# Mutating an antibody Fv against a recombinase catalytic domain

A tryptophan on one helix of the target, flanked by hydrophobic and charged side chains, marked the site studied here. The target was a resolvase/invertase-type recombinase catalytic domain-containing protein from Bacillota, and the binder was an antibody Fv. Structures and effects on binding were all computed by prediction, and none was measured.

Target sequence: MEKYGYIRVSTKDQNPERQSAAFEKYGIRSENVYLDKASGKNFERPAYQKMLKMVKKGDVITIKSIDRLGRNYGEILDQWRFITKDLSAGIEVLDIIILFI

Starting design: VH: EVQLVESGGGLVQPGGSLRLSCAASGFTSGIYFTHWVRQAPGKGLEWVAYIFSGASSISYADSVKGRFTISADTSKNTAYLQMNSLRAEDTAVYYCARWELPGPYDPSKDDLALEDYWGQGTLVTVSS VL: DIQMTQSPSSLSASVGDRVTITCRASQSIKKYLAWYQQKPGKAPKLLIYSASILQSGVPSRFSGSRSGTDFTLTISSLQPEDFATYYCQQEYSNPPTFGQGTKVEIK

Computed backbone of the complex, before any changes:
């Protein structure tokens, strides 16, 4: 089982060290942390896509908030289903209590 | 049995306030979206707001921004819609809906599916 | 806002007919479209999500397809319980807008 962290920051709020430190508390190695920076109006996630290629059955992805999976709830639900059903991996969301993990 | 029950609708004058509640029972997951969707009499559906569980991931329709506030009390398994500065065009049946997200993979269970649940609706009438 | 234009606004059909409802997005929404059924006095019910994926418990006579920004809900053999109003909703961009609805009446 590997644990991954995904971070997306805006150009105005570029302090990934705080988020990386939070992930280390949850046992996520720095080489398993993937970071995307928002750029203009485009929603490109190259690090997210790289992370998904590495994720295997039984692995766990940690994100700060659910909106890191998409811009709206349709995309969020689609990515959640892909990770949990197609990849058979877990998702942890730091902004809420994960009652069954 | 899984249920969503809306309450708090009624008659209110323009400029008034109401708070709608969406009480959930029979759910086992703590990971879900709660939506409010409204339907004016004889009209189509209009999305109003959503909140992810009890977290800060919230979105509003432009028509209600600044006037409506969605919130949740996870200890009571209840979502709320605080409606302020009500207008005649806010007159509608208000539905709450919940999209349950699959939990962590468990090979001893069937595949988890996305499930949607809707309440019965509560009528809000804004009349001068 | 992304506008969703449904057609027709209403239709009448007989039991057993093939019924097709279309929904056009004003701009790309990729596959992020849902179809709902609503009967009088009842809450909406999700039929299809992601353009073509049938929700659990929905009869196989319902299907959805996509061609660019045009989306189609098909009922292969209309049943008496299919008398309802159908809505599409895009889920790609906030606000997740609905189409205006299509009322299906049985002759």
């Amino acid at each position: 089982m590997e644990k991954y962290g995904y971070i997306r920051v805006s150009t105005k709020d570029q302090n990934p060290e705080r988020q990386s430190a939070a992930f280390e508390k949850y046992g996520i190695r720095s080489e398993n942390v993937y970071l995307d920076k928002a750029s203009g109006k485009n929603f490109e996630r190259p690090a997210y896509q790289k992370m998904l290629k590495m994720v295997k059955k039984g692995d766990v992805i940690t994100i700060k908030s659910i909106d890191r999976l998409g811009r709206n709830y349709g995309e969020i639900l689609d990515q959640w289903r892909f990770i949990t059903k197609d990849l058979s991996a877990g998702i942890e969301v730091l902004d809420i209590i994960i009652l069954f993990i | 049995e899984v249920q969503l029950v809306e309450s708090g609708g009624g008659l209110v004058q323009p400029g008034g306030s109401l708070r709608l509640s969406c009480a959930a029972s029979g759910f086992t997951s703590g990971i879900y979206f709660t939506h409010w969707v409204r339907q004016a009499p004889g009209k189509g559906l209009e999305w109003v707001a959503y909140i992810f569980s009890g977290a800060s991931s919230i979105s509003y329709a432009d028509s209600v921004k600044g006037r409506f506030t969605i919130s949740a009390d996870t200890s009571k398994n209840t979502a709320y819609l605080q409606m302020n500065s009500l207008r005649a065009e806010d007159t509608a049946v208000y539905y709450c809906a919940r999209w349950e997200l699959p939990g962590p993979y468990d090979p001893s269970k069937d595949d988890l599916a996305l499930e949607d649940y809707w309440g019965q609706g509560t009528l809000v009438t804004v009349s001068s | 806002d992304i506008q969703m234009t449904q057609s027709p606004s209403s239709l009448s059909a007989s039991v057993g007919d093939r019924v097709t409802i279309t929904c056009r997005a004003s701009q790309s929404i990729k596959k992020y479209l849902a179809w709902y059924q609503q009967k009088p006095g009842k809450a909406p019910k999700l039929l299809i999500y992601s353009a073509s994926i049938l929700q659990s418990g929905v009869p196989s006579r319902f299907s959805g397809s996509r061609s660019g920004t045009d989306f189609t809900l098909t009922i292969s053999s209309l049943q008496p319980e299919d008398f309802a109003t159908y809505y599409c909703q895009q889920e790609y961009s906030n606000p997740p807008t609905f189409g205006q609805g299509t009322k299906v009446e049985i002759k």

H: and L: mark the binder's heavy and light chains, each numbered sequentially, and unprefixed residues belong to the target. Each trial mutated the template, the best design so far, and was compared with it.

## 1. L:S93A/L:N94Y

The L:S93A/L:N94Y variant was predicted to bind far less strongly than the template. In CDR-L3, L:S93 had grazed N72 and L:N94 had made no steady contact. The variant could not be placed confidently on the target, so the contacts offered no explanation.

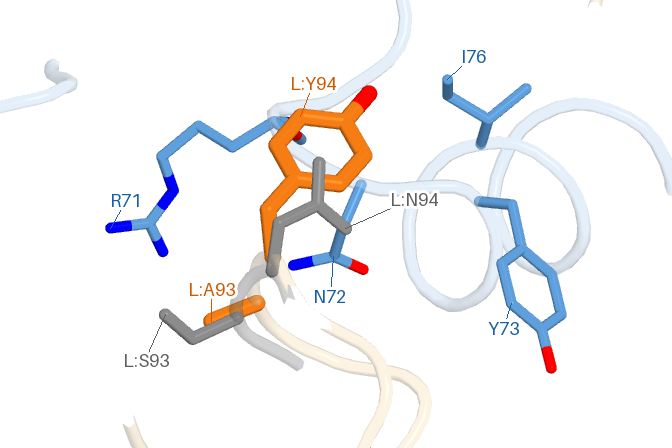
L:S93A/L:N94Y laid onto the template's pose near R71, N72 and Y73, with old side chains gray, new ones orange and target residues blue. Only one of the repeated predictions is pictured each time, with dashes for its possible hydrogen bonds; the description keeps to bonds found in a majority of the models.

## 2. H:P104V/L:Y92H

H:P104V/L:Y92H probably made no real difference to predicted affinity. H:V104 in CDR-H3 packed against E92, where proline had lacked a steady partner. L:H92 in CDR-L3 kept the backbone hydrogen bond to N72 but lost the tyrosine's packing and hydrogen bond with R71. Those contacts were either dispensable or compensated.

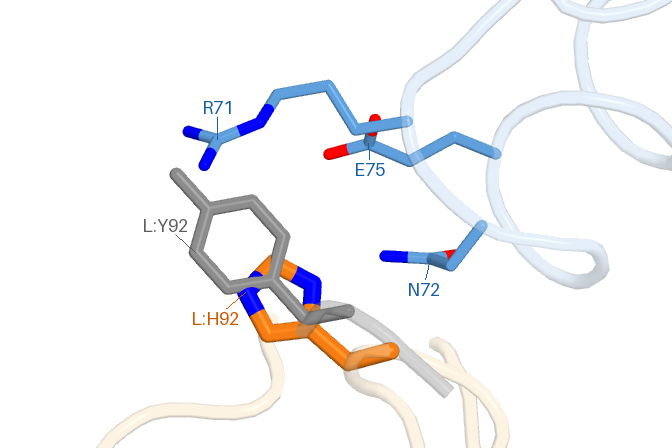
L:Y92H with R71, N72 and E75.

## 3. H:L101Y/H:L112E

Together, H:L101Y/H:L112E appeared to disfavor binding strongly in the model. In CDR-H3, H:L101 had rested against L77 and W80, while H:L112 had only brushed K85. No reliable pose emerged. Tyrosine may have been too bulky for that hydrophobic patch, although the glutamate could also have been responsible.

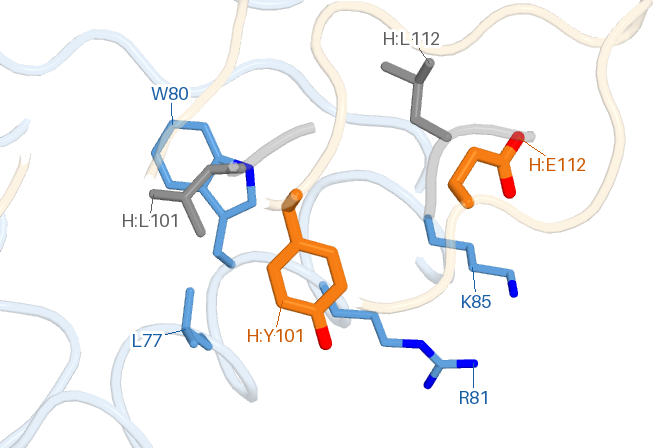
H:L101Y/H:L112E with L77, W80, R81 and K85.

## 4. H:A113D/L:E91I

The H:A113D/L:E91I variant was predicted to bind far more strongly and became the template. H:D113 in CDR-H3 packed against R81 and formed a salt bridge with it, where alanine had made no steady contact. L:I91 in CDR-L3 preserved the glutamate's packing on Y73 and its backbone hydrogen bond to G74. H:L112 also gained a backbone hydrogen bond to K85.

Pairing an acid with arginine and removing a charge beside an aromatic ring could both have helped, but their contributions were not separated.

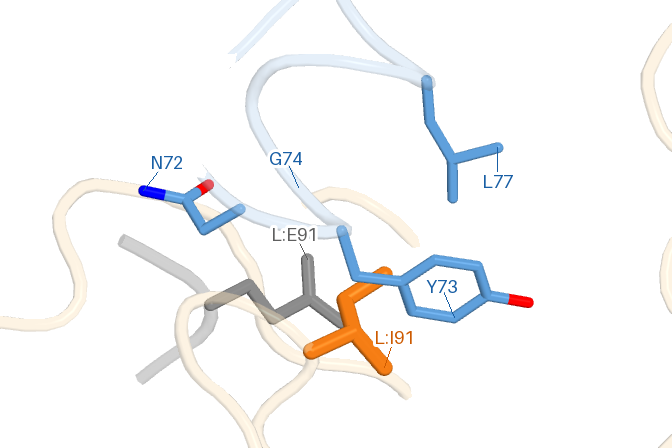
L:E91I with N72, Y73, G74 and L77.

## 5. H:Y105T/L:I53K

H:Y105T/L:I53K probably caused a large loss in predicted affinity. H:Y105 in CDR-H3 had packed on K85 and made a backbone hydrogen bond to T84, whereas threonine merely grazed I101. In CDR-L2, lysine lost the isoleucine's faint contact with R81, and the salt bridge from H:D113 to R81 also disappeared. A shifted CDR-H3 or repulsion between lysine and arginine could account for the result.

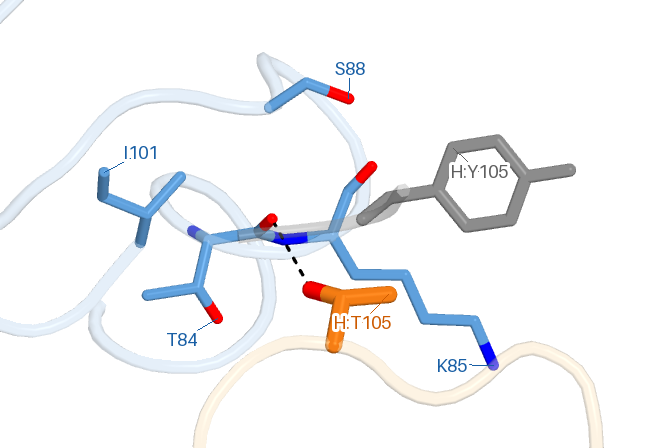
H:Y105T with T84, K85, S88 and I101.

## 6. H:Y50K/H:L101R

As a pair, H:Y50K/H:L101R appeared to weaken modelled binding sharply. H:Y50 in CDR-H2 had packed against Y73, and H:L101 against W80. The variant had no dependable pose. Both mutations put long, positively charged side chains at hydrophobic contacts, where shedding water would probably be costly.

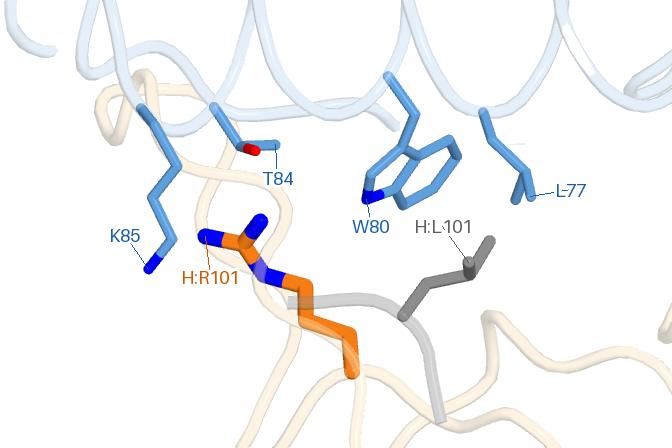
H:L101R laid onto the template's pose near L77, W80, T84 and K85.

## 7. H:G30Y/H:G103D

The H:G30Y/H:G103D variant was predicted to bind less strongly. H:Y30 in CDR-H1 packed on I96 and F100, which glycine had hardly reached. In CDR-H3, however, H:D103 lost the glycine's backbone hydrogen bond to K85, and H:Y105 lost its bond to T84. Disturbance of that loop may have outweighed the added packing.

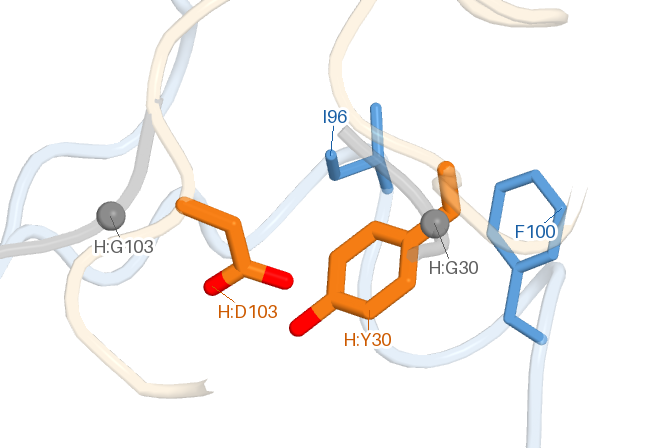
H:G30Y/H:G103D with I96 and F100.

## 8. H:E100P

H:E100P probably brought a large drop in predicted affinity. Neither side chain at this CDR-H3 position touched the target steadily, yet H:P104 lost A89, H:Y105 lost its hydrogen bond to T84, and H:D113 lost its salt bridge to R81. Proline restricts the backbone and lacks an amide hydrogen, so it likely reshaped the loop.

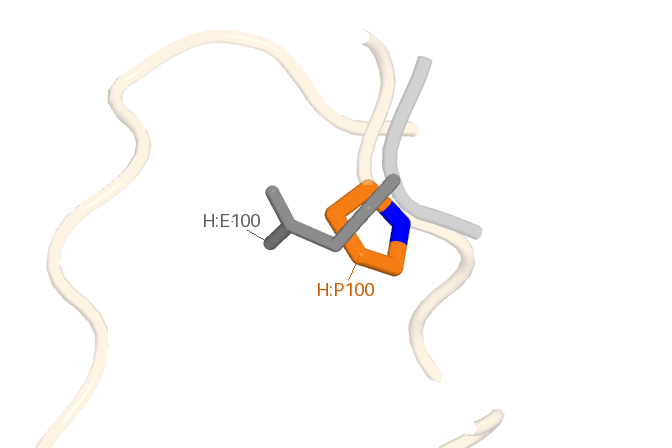
H:E100P, with no target residue close enough to be drawn.

## 9. H:I31N/H:A55G

In combination, H:I31N/H:A55G appeared to favor binding in the model, and both were carried forward. H:N31 in CDR-H1 packed on W80 as isoleucine had. In CDR-H2, alanine had skimmed D95, I96 and L99, while glycine skimmed only D95. These contacts did not explain the gain.

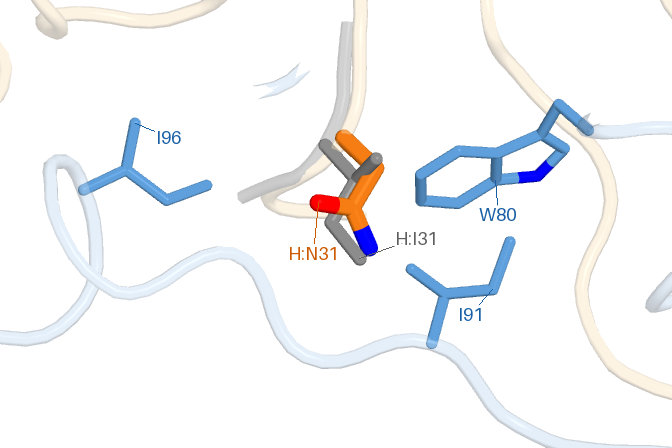
H:I31N with W80, I91 and I96.

## 10. H:G54P/H:L114G

The H:G54P/H:L114G variant was predicted to bind much less strongly. In CDR-H2, proline traded the glycine's marginal contacts with I96 and L99 for equally marginal ones with V93 and D95. In CDR-H3, removing the H:L114 side chain ended its packing on L77, and H:F33 also lost I76. Either reduced hydrophobic coverage or a stiffened CDR-H2 could have been the cause.

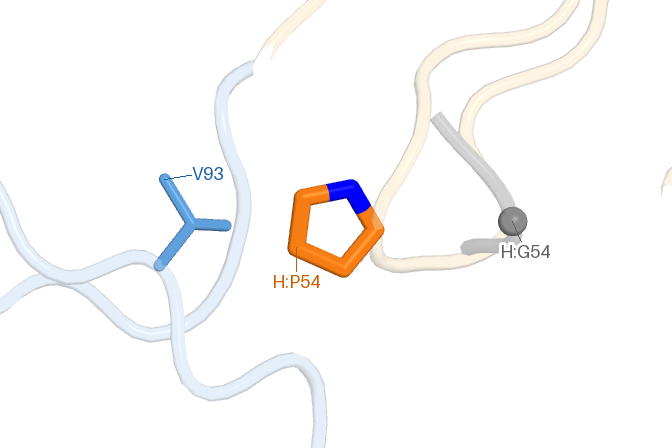
H:G54P near V93, with the old binder laid onto the new pose.

## 11. H:F52I

H:F52I probably lowered predicted affinity. The CDR-H2 phenylalanine had spanned I66, V93 and I96, whereas isoleucine reached I66 and D67. Other contacts rearranged, with H:N31 and H:L101 gaining I66 and H:F33 losing L77. The broad aromatic ring seemed to cover this hydrophobic patch better than a smaller aliphatic side chain.

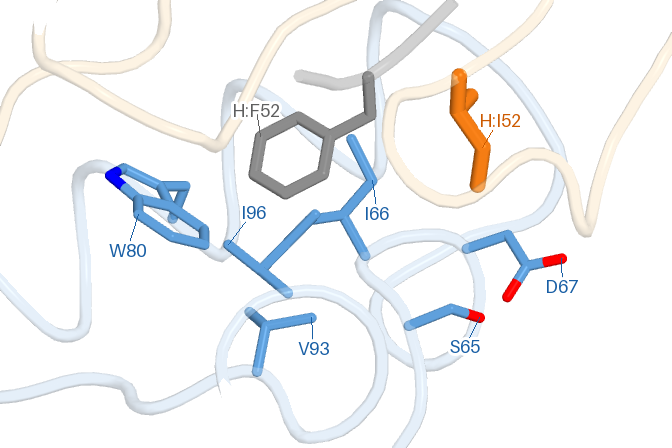
H:F52I with I66, D67, V93 and I96.

## 12. H:W99L

On its own, H:W99L appeared to favor binding in the model and entered the template. Tryptophan at the base of CDR-H3 had packed on Y73 and L77, and leucine retained only L77. The loss of a contact did not explain the gain, though a smaller side chain may have eased crowding.

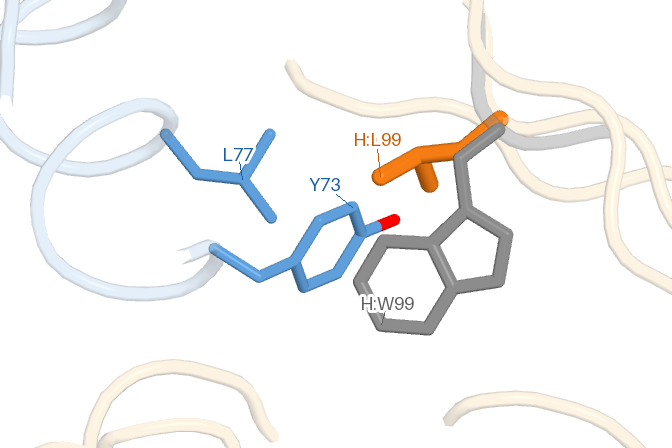
H:W99L with Y73 and L77.

## 13. H:F33Y/H:F52M

The H:F33Y/H:F52M variant was predicted to bind far less strongly. H:Y33 in CDR-H1 kept Y73 and L77 but lost I66. H:M52, like the earlier isoleucine, reached I66 and D67 while giving up V93 and I96. This again suggested a need for the ring at H:52, and the added hydroxyl at H:33 may also have suited its nonpolar surroundings poorly.

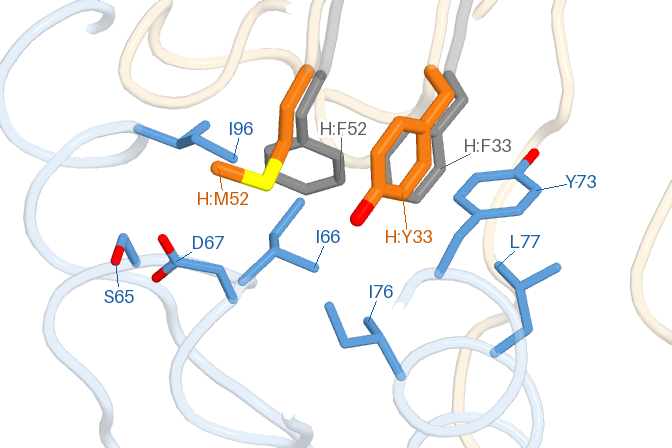
H:F33Y/H:F52M with I66, D67, Y73, L77 and I96.

## 14. H:L99M/L:Y32A

H:L99M/L:Y32A probably left predicted affinity about the same. Methionine lost L77 and only brushed Y73. In CDR-L1, alanine gave up the tyrosine's packing on G74, E75 and D78, and L:K31 lost its salt bridge to D78. Possible compensation came from L:N94, which gained contacts with N72 and the Y73 backbone, and from L:K30, which no longer lay close to the similarly charged R71.

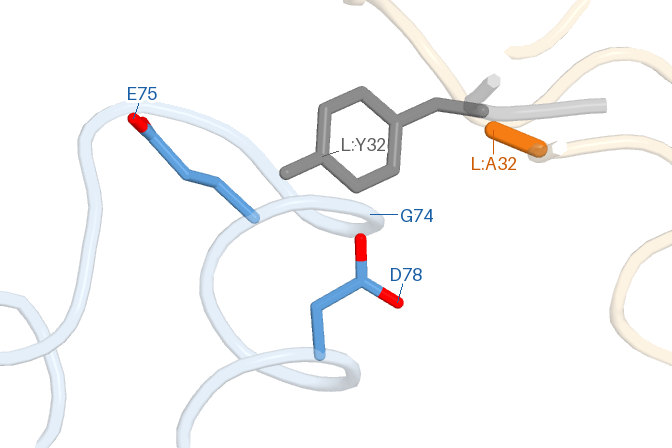
L:Y32A with G74, E75 and D78.

## 15. H:S108P/L:I91L

Taken together, H:S108P/L:I91L appeared binding-neutral in the model. H:108 in CDR-H3 made no steady contact as either residue. L:L91 lost the isoleucine's packing on G74 but kept Y73 and the backbone hydrogen bond to G74, suggesting that either aliphatic side chain fitted. The salt bridge from H:D111 to K85 was lost without evident cost.

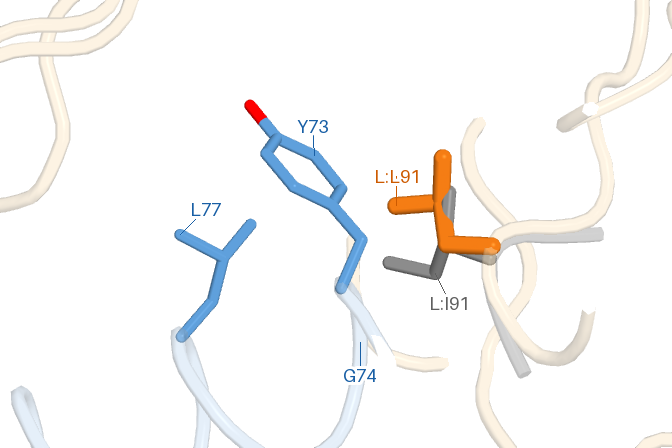
L:I91L with Y73, G74 and L77.

## 16. H:P107S

The H:P107S variant was predicted to bind about as strongly as the template. The CDR-H3 proline had just grazed K57, and serine made no steady contact, consistent with a peripheral position.

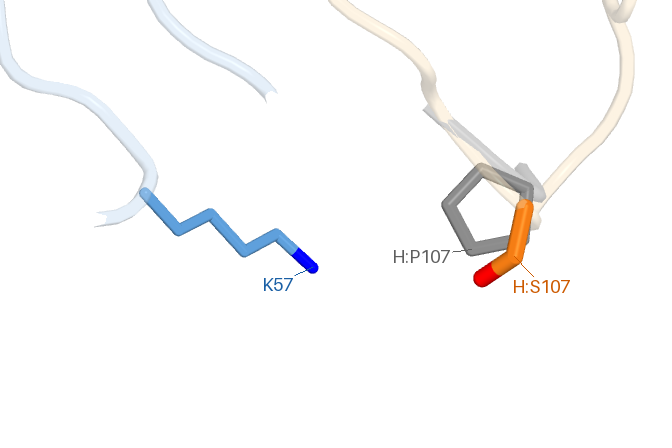
H:P107S with K57.

## 17. H:G54N

H:G54N probably had no real effect on predicted affinity. Asparagine hydrogen-bonded to the L94 backbone, where glycine had no steady partner, but H:F52 and H:S53 lost their packing on I96. The gain and losses may have cancelled.

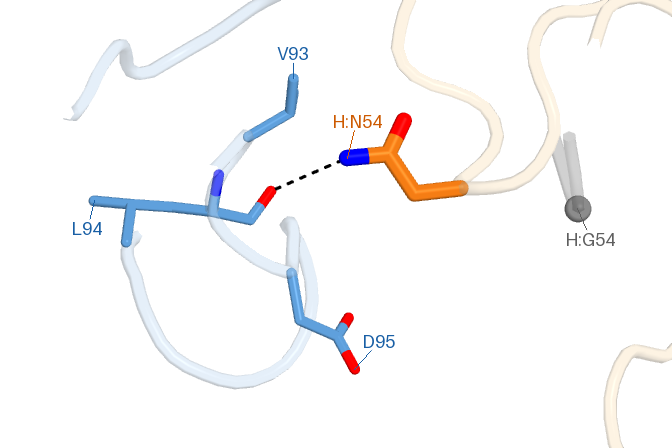
H:G54N with V93, L94 and D95.

## Final design and preferences of the site

The best design came from trial 12 and carried H:I31N/H:A55G/H:W99L/H:A113D/L:E91I. Its interface was modelled with confidence, and it was predicted to bind far more strongly than the starting design.

Final design: VH: EVQLVESGGGLVQPGGSLRLSCAASGFTSGNYFTHWVRQAPGKGLEWVAYIFSGGSSISYADSVKGRFTISADTSKNTAYLQMNSLRAEDTAVYYCARLELPGPYDPSKDDLDLEDYWGQGTLVTVSS VL: DIQMTQSPSSLSASVGDRVTITCRASQSIKKYLAWYQQKPGKAPKLLIYSASILQSGVPSRFSGSRSGTDFTLTISSLQPEDFATYYCQQIYSNPPTFGQGTKVEIK

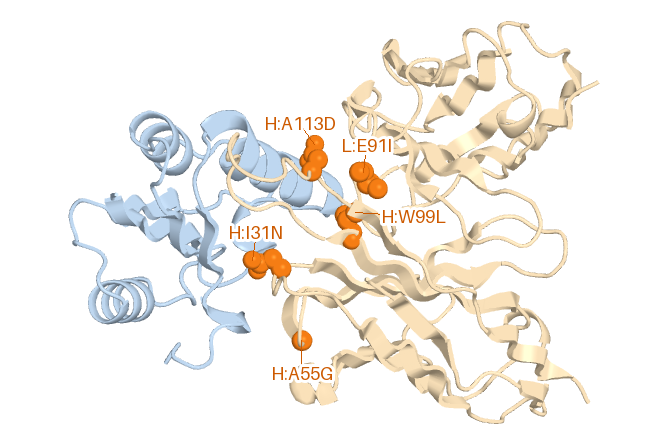
The whole final complex, with the target pale blue, the binder pale orange and side chains that differ from the start as orange spheres.

The predictions favored hydrophobic coverage of the target, with phenylalanine at H:52 over I66, V93 and I96, and leucine rather than tryptophan at H:99 against L77. The best design also kept H:F33 and H:Y50 against Y73, and H:L101 against W80, although these were only ever mutated in pairs. The largest predicted gain combined an acid at H:113, facing R81, with an aliphatic residue at L:91, beside Y73.

The predictions also favored a CDR-H3 shape that preserved backbone hydrogen bonds to T84 and K85, while tolerating change at H:107 and H:108. They disfavored proline at H:100, aliphatic replacements for H:F52 and, on evidence from paired mutations, positive charges at the hydrophobic contacts or glycine in place of H:L114.